# Editing a nanobody against a DUF721 protein

An arginine projects from a loop of the target, a DUF721 domain-containing protein from an Actinomycetes bacterium. The starting nanobody meets it with a salt bridge, hydrogen bonds and aromatic rings.

Target sequence: MGRDGLPPADARPSSRTSARTDRAEPVGSVLGELVRTRPWSEGMALGRLGRAWIEVVGERLAAECQPVRIQGSLLIVRASSAAWAAQVRFLAAEVARNANRLLRKEAIETVKVVVEVPR

Starting nanobody: QVQLVESGGGLVQAGGSLRLSCAASGSISSNNEMGWYRQAPGKERELVAAIASRGSADYADSVKGRFTISRDNAKNTVYLQMNSLKPEDTAVYYCNFQQLSLGRPFSDDYDYWGKGTPVTVSS

This is the structural model for those sequences.
Amino acid sequence: MGRDGLPPADARPSSRTSARTDRAEPVGSVLGELVRTRPWSEGMALGRLGRAWIEVVGERLAAECQPVRIQGSLLIVRASSAAWAAQVRFLAAEVARNANRLLRKEAIETVKVVVEVPR
Amino acid sequence: QVQLVESGGGLVQAGGSLRLSCAASGSISSNNEMGWYRQAPGKERELVAAIASRGSADYADSVKGRFTISRDNAKNTVYLQMNSLKPEDTAVYYCNFQQLSLGRPFSDDYDYWGKGTPVTVSS
């Protein structure tokens, strides 16, 4: 979580409309250090994670697993083997944290790992 | 701690080009992402382009094909080449540095921002 978690409204002490991602924040009028950053859209989120996957999970895991779907707050990761799936599950909190930092949103609460079926 | 120094903004006519630079210094992790965000009056700060430490890049749809992000890891510097500029690109452009770490304990000091460099594109 960065320092930009403060309320977005520039002139209002605590007011924020029932916002999702639709509210534009007034810029520069009364805001000191308040920063509001638009999070990645859900449709772009998987692609974003895939392109920076090495940075999210490290080189070792990135060679043996891939993010394959985001379903609600669930990130589904496919691992090349049961052993690698166990490693991803062991690091699930770290994976979710890094994914959320990249997405700039607390989008991922749970990581589910499936094993690639041999051909 | 990471400090960011931006340069390269200014005034340019539509169709012109600018190149932004941002140098990061301090405690730089090997797993990071650098990028450029912009904020026009009355709008949220939005992604322009980001580039991961291993070189993969992402772009906002509105700038694809016109802007190119690159980085020099030896200098911890990110660049944004902005071509075919439009008045809609007018904004303050902010450099961003995000440290990504697998270790524990988790640190809240991972997201760093430059002071911003104004870009104005006149029609």
């Amino acid at each position: 979580m960065g320092r930009d978690g403060l309320p977005p409204a520039d002139a209002r002490p605590s007011s924020r409309t029932s916002a999702r991602t639709d509210r534009a924040e007034p810029v520069g009028s009364v805001l000191g250090e308040l920063v509001r950053t638009r999070p990645w859209s859900e449709g772009m989120a998987l692609g974003r994670l895939g392109r920076a996957w090495i940075e999210v999970v490290g080189e070792r895991l990135a060679a043996e697993c891939q993010p394959v779907r985001i379903q609600g707050s669930l990130l589904i990761v496919r691992a090349s083997s049961a052993a690698w799936a166990a490693q991803v599950r062991f690091l699930a909190a770290e994976v979710a944290r890094n994914a959320n930092r990249l997405l700039r949103k607390e989008a991922i609460e749970t990581v589910k790992v499936v094993v690639e079926v041999p051909r | 701690q990471v400090q960011l120094v931006e340069s390269g903004g200014g005034l340019v006519q539509a169709g012109g080009s600018l190149r932004l630079s941002c140098a990061a210094s301090g405690s730089i992790s090997s797993n990071n992402e650098m990028g450029w965000y912009r904020q026009a009056p009355g709008k949220e700060r939005e992604l322009v382009a980001a580039i991961a430490s291993r070189g993969s890049a992402d772009y906002a749809d509105s700038v694809k094909g016109r802007f190119t992000i690159s980085r020099d890891n030896a200098k911890n510097t990110v660049y944004l080449q902005m071509n075919s500029l439009k008045p809609e690109d007018t904004a303050v452009y902010y450099c961003n540095f995000q440290q990504l770490s697998l270790g524990r304990p988790f640190s809240d000091d991972y997201d760093y921002w430059g002071k911003g460099t104004p870009v104005t594109v006149s029609s």

Every structure and outcome here is computed, and nothing is measured. Numbering runs sequentially along each chain rather than following an antibody scheme. All edits are in the nanobody, and each step is built on and compared with the best design so far.

## Step 1: L100I

L100, in CDR3, packs against the target's E55. Can isoleucine stand in?

Result: The variant is predicted to bind much more weakly, and has no reliable pose. The position may need leucine's particular shape, since isoleucine branches closer to the backbone.

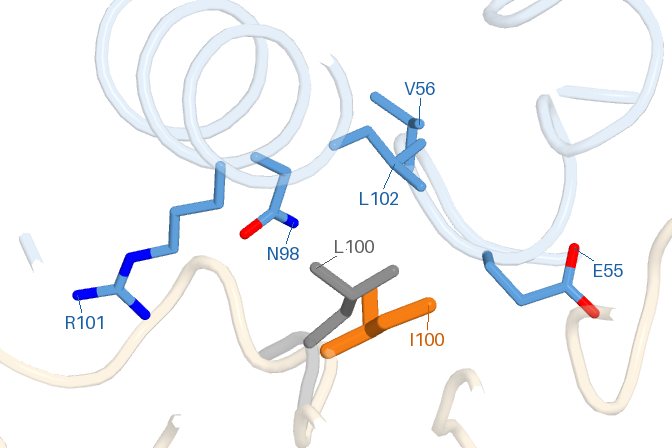
L100I overlaid on the earlier pose near target E55, N98 and R101, with the old side chain gray, the new one orange and target residues blue. In every panel, a dashed line is a polar contact in that particular model; the text goes by what most predictions agree on, which may be fewer bonds.

## Step 2: R54N

CDR2's R54 lies against target I54 and E55, hydrogen-bonds to E55 through its backbone and forms a salt bridge with E59. What does asparagine do here?

Result: Predicted binding diminishes sharply, and the placement becomes uncertain. Asparagine probably lacks the reach and charge to replace arginine.

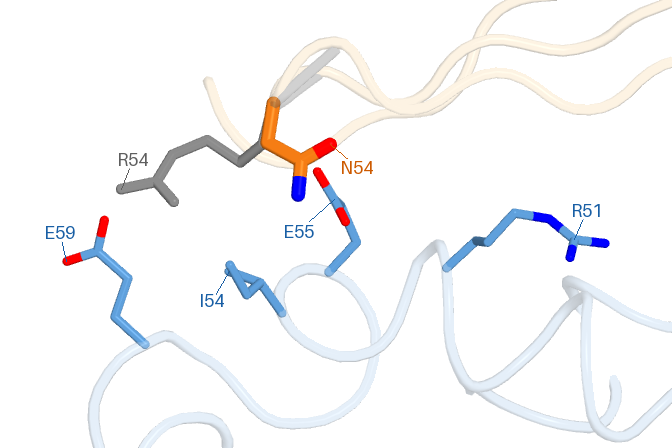
R54N overlaid on the earlier pose near target I54, E55 and E59.

## Step 3: D111G

D111, in CDR3, forms a salt bridge with the loop arginine, target R104. What happens with glycine?

Result: The edit is predicted to diminish binding greatly, leaving no dependable pose. Losing the arginine's acidic partner is the likely cause.

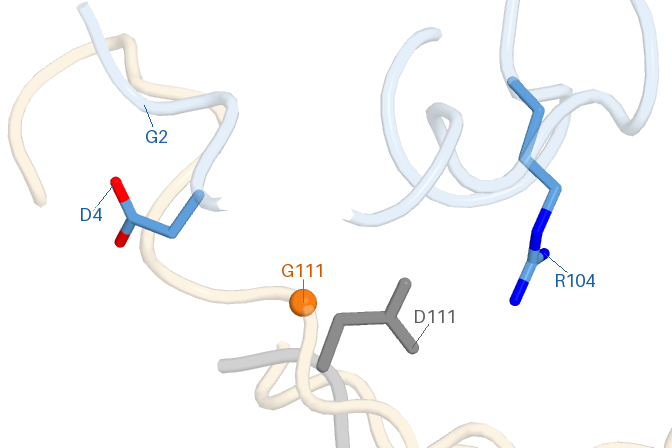
D111G with target G2, D4 and R104.

## Step 4: D58Q

D58, in CDR2, rests on target W40 and forms salt bridges with R48 and R51. Will a neutral amide serve?

Result: This nanobody is predicted to bind far more weakly, with no convincing placement. Glutamine can hydrogen-bond, but the arginines seem to call for a negative charge.

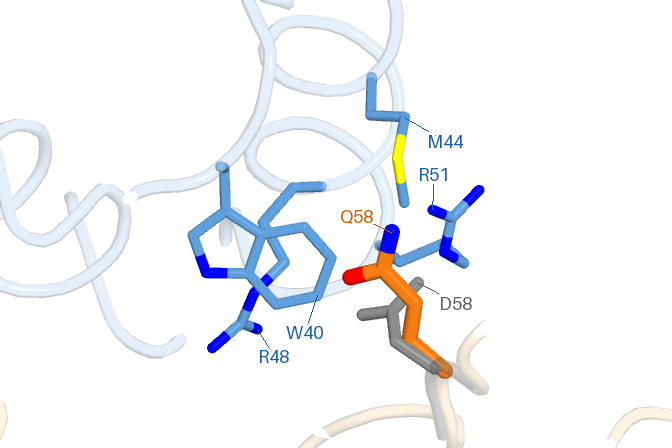
D58Q overlaid on the earlier pose near target W40, R48 and R51.

## Step 5: A57S

CDR2's A57 only grazes target R51. Does adding a hydroxyl matter?

Result: Predicted binding is about the same, so the edit is not kept. The pose shifts, but serine remains just as peripheral.

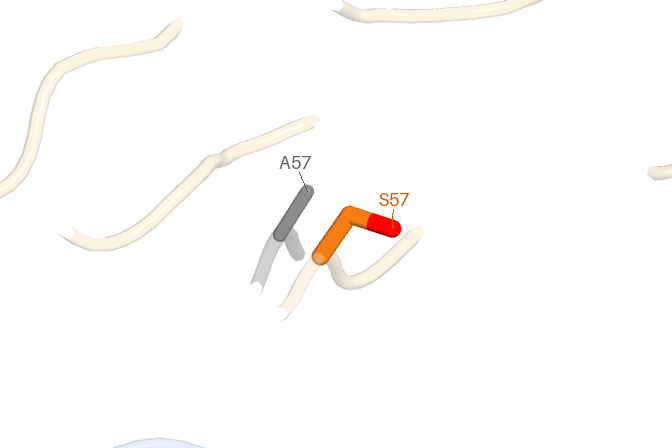
A57S, with no target residue close enough to draw.

## Step 6: E33R

E33, in CDR1, forms a salt bridge with target R48. What does reversing its charge do?

Result: The reversal is predicted to diminish binding steeply, and no clear pose emerges. In the starting arrangement, the new arginine would presumably repel R48.

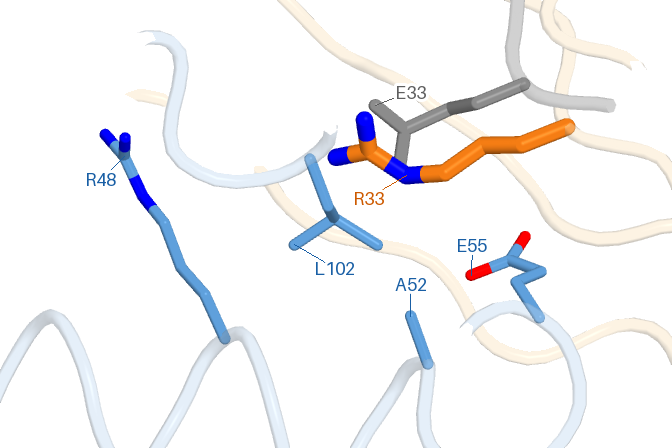
E33R with target R48, A52 and E55.

## Step 7: N96G

N96, at the base of CDR3, hydrogen-bonds to target R104. How does glycine compare?

Result: The design is predicted to bind much more weakly and lacks a trustworthy pose. Glycine removes the bonding side chain and may also loosen the loop.

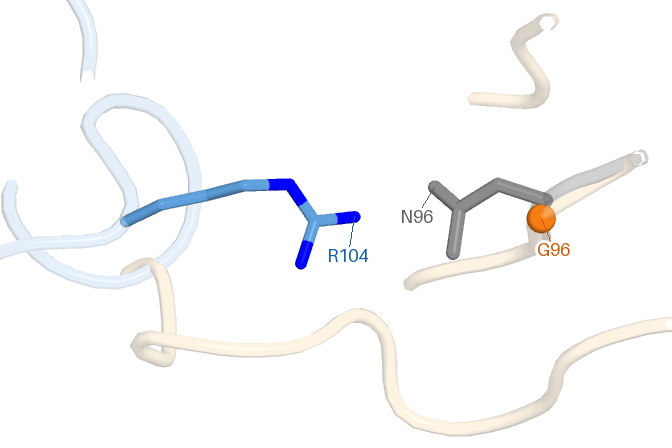
N96G overlaid on the earlier pose near target R104.

## Step 8: E33R and R104S

E33 pairs with target R48, while the nanobody's own R104, in CDR3, pairs with target E94. What if both change?

Result: Together they are predicted to diminish binding heavily, with the pose unresolved. E33R alone already does this, so the effect of R104S is unknown.

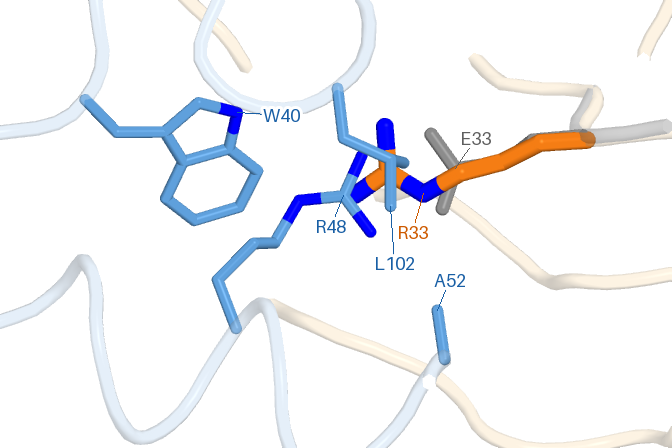
E33R overlaid on the earlier pose near target W40 and R48.

## Step 9: N31G

N31, in CDR1, packs against target E55. What comes of removing its side chain?

Result: The nanobody is predicted to bind more tightly and becomes the best design so far. G31 hardly touches E55, and the pose moves. Nanobody A52 trades target E55 for target A52, L100 gains packing on target R101, and R54 and S56 lose hydrogen bonds. Glycine may give the loops room to settle differently.

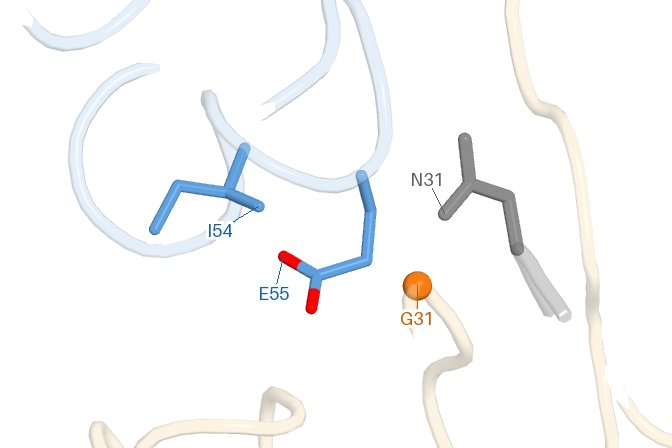
N31G with target I54 and E55.

## Step 10: N32L and L100H

CDR1's N32 brushes target E55. L100 now packs on target E55, N98, R101 and L102, with a backbone hydrogen bond to N98. How do leucine at 32 and histidine at 100 fare?

Result: The pair is predicted to bind far more weakly. L32 stays marginal, while H100 retains only the packing on N98 and R101. In the shifted pose, nanobody D109 gains a salt bridge to R101 and Y110 leaves it. Step 1 makes the loss of L100 the suspect, though neither edit is isolated.

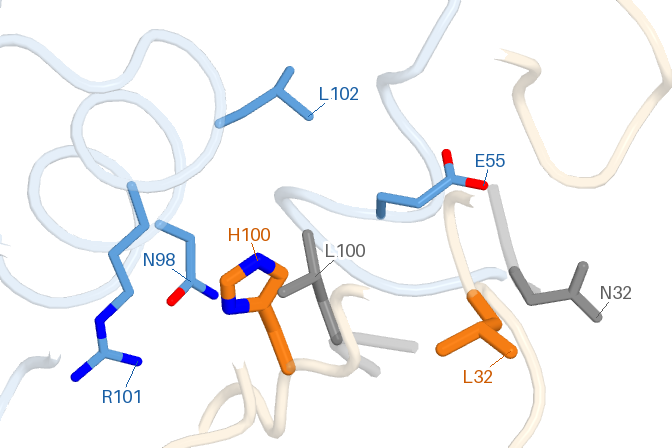
L100H and N32L with target E55, N98, R101 and L102.

## Step 11: D58Y and Y110L

D58 still pairs with target R48 and R51, and CDR3's Y110 lies against target R101. What about tyrosine at 58 and leucine at 110?

Result: Binding is predicted to diminish severely, and no credible pose is found. Losing the charge at 58 could suffice, as in step 4, but Y110L may contribute.

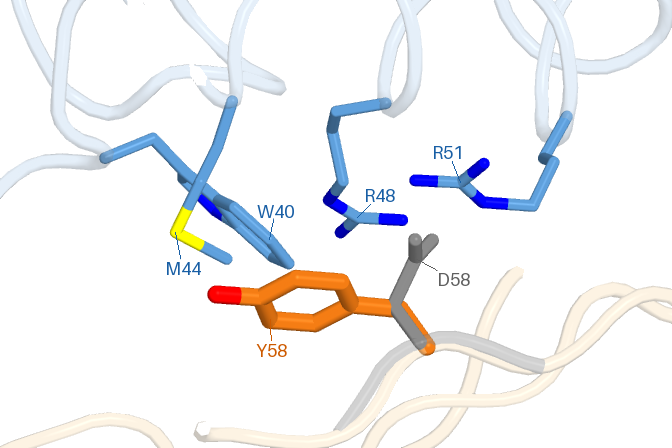
D58Y overlaid on the earlier pose near target W40, R48 and R51.

## Step 12: Q98L and F106N

In CDR3, Q98 hydrogen-bonds to the backbone of target R101, and F106 skims target R97 and R101. What follows from changing both?

Result: These edits are predicted to boost binding, and both are carried forward. L98 packs on target L102, while N106 barely reaches R97. As the pose adjusts, nanobody L102 gains target L91 and S101 gains a backbone hydrogen bond to target N98, though some packing elsewhere is lost. Leucine against leucine is a plausible benefit, but the credit belongs to the pair.

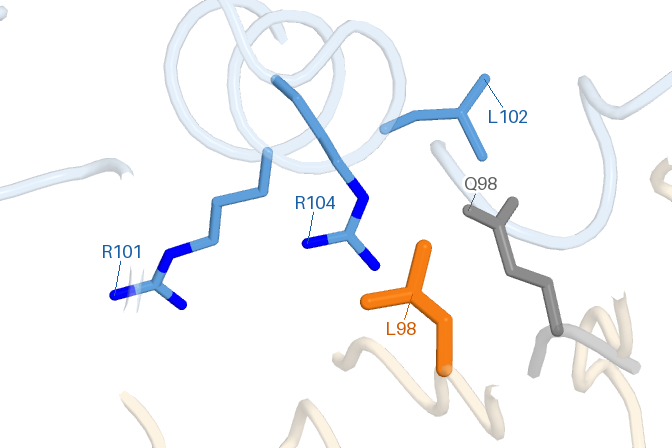
Q98L with target R101, L102 and R104.

## Step 13: G31N and D58E

G31 lightly touches target I54 and E55, and D58 bridges to target R48 and R51. What if asparagine returns and the acid lengthens?

Result: Predicted binding is essentially unchanged, and neither edit is kept. The pose shifts, N31 packs on I54, and E58 preserves both salt bridges. Alongside D58Q and D58Y, this suggests that charge matters more than length at 58.

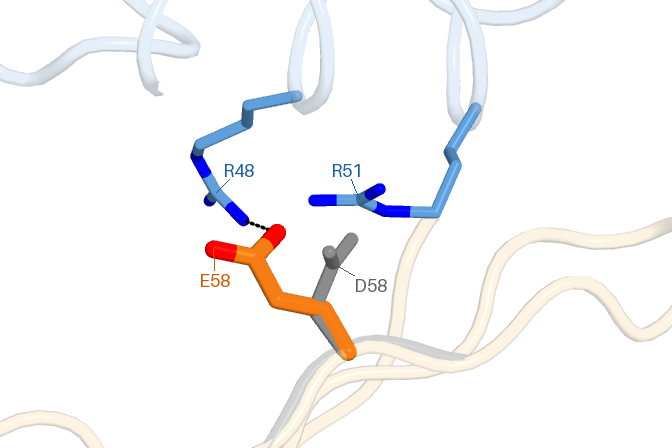
D58E with target R48 and R51, the old binder laid onto the new pose.

## Step 14: N106E and Y110Q

N106 grazes target R97, while Y110 packs on and hydrogen-bonds to target R101. How do glutamate at 106 and glutamine at 110 compare?

Result: The variant is predicted to bind about as tightly and is set aside. Neither new residue holds a steady contact. After a shift, nanobody D109 and D111 form salt bridges with R101, perhaps compensating for the tyrosine.

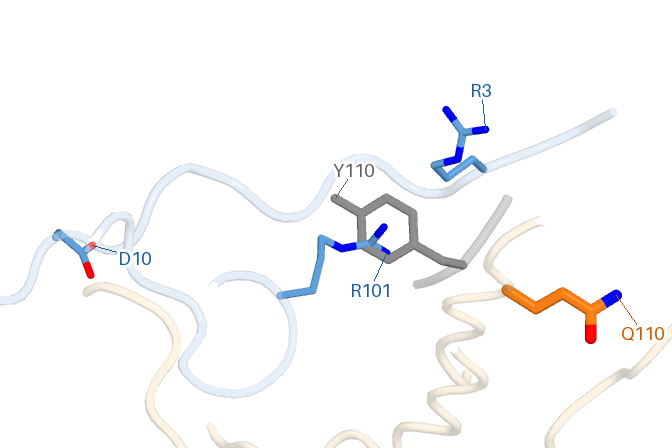
Y110Q with target R3, D10 and R101.

## Step 15: E33R

E33 still pairs with target R48. What does arginine do now that N31G, Q98L and F106N are in place?

Result: This time the edit is predicted to boost binding, and it is kept. R33 packs on target L102, despite sitting near the like-charged target R38. The pose shifts, and D58 loses R48. Nanobody S30 gains a hydrogen bond to target E59, S107 bonds to R101 through its backbone, and Y112 packs on target P26. The earlier edits may permit an arrangement unavailable in steps 6 and 8, though the contacts do not fully explain the turnaround.

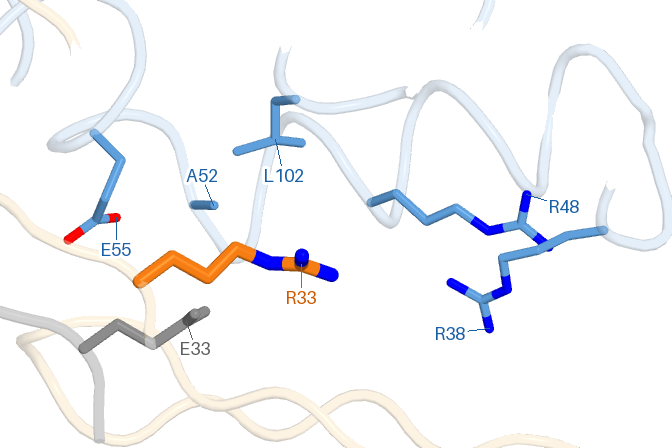
E33R with target R38, R48 and L102.

## The final design

The best design overall carries N31G, E33R, Q98L and F106N. It is predicted to bind far more tightly than the start, with a well-defined modelled interface.

Final nanobody: QVQLVESGGGLVQAGGSLRLSCAASGSISSGNRMGWYRQAPGKERELVAAIASRGSADYADSVKGRFTISRDNAKNTVYLQMNSLKPEDTAVYYCNFLQLSLGRPNSDDYDYWGKGTPVTVSS

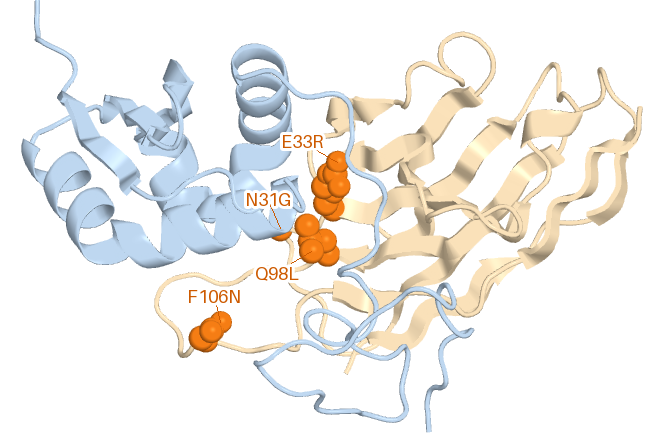
The final complex, with the target pale blue, the nanobody pale orange and side chains that differ from the start as orange spheres.

## What this target wants

The predictions favor polar and acidic partners for the target's arginines. Nanobody N96 and D111 hold target R104, flanked by framework Y37 and W113. Position 58 favors an acid, which finally pairs with target R38 and R51.

Along the target's helices, the models favor nonpolar packing from CDR3: L100 on target N98 and R101, L98 on target L102, and nanobody L102 on target V57 and V95. They also favor keeping the long R54 beside target I54.

Positions 57, 106 and 110 appear more tolerant. Glycine at 31 helps the starting design, while arginine at 33 is favored only after the other kept edits. The predictions argue against neutralizing 58, using glycine at 96 or 111, shortening R54 to asparagine, or replacing L100, even with isoleucine.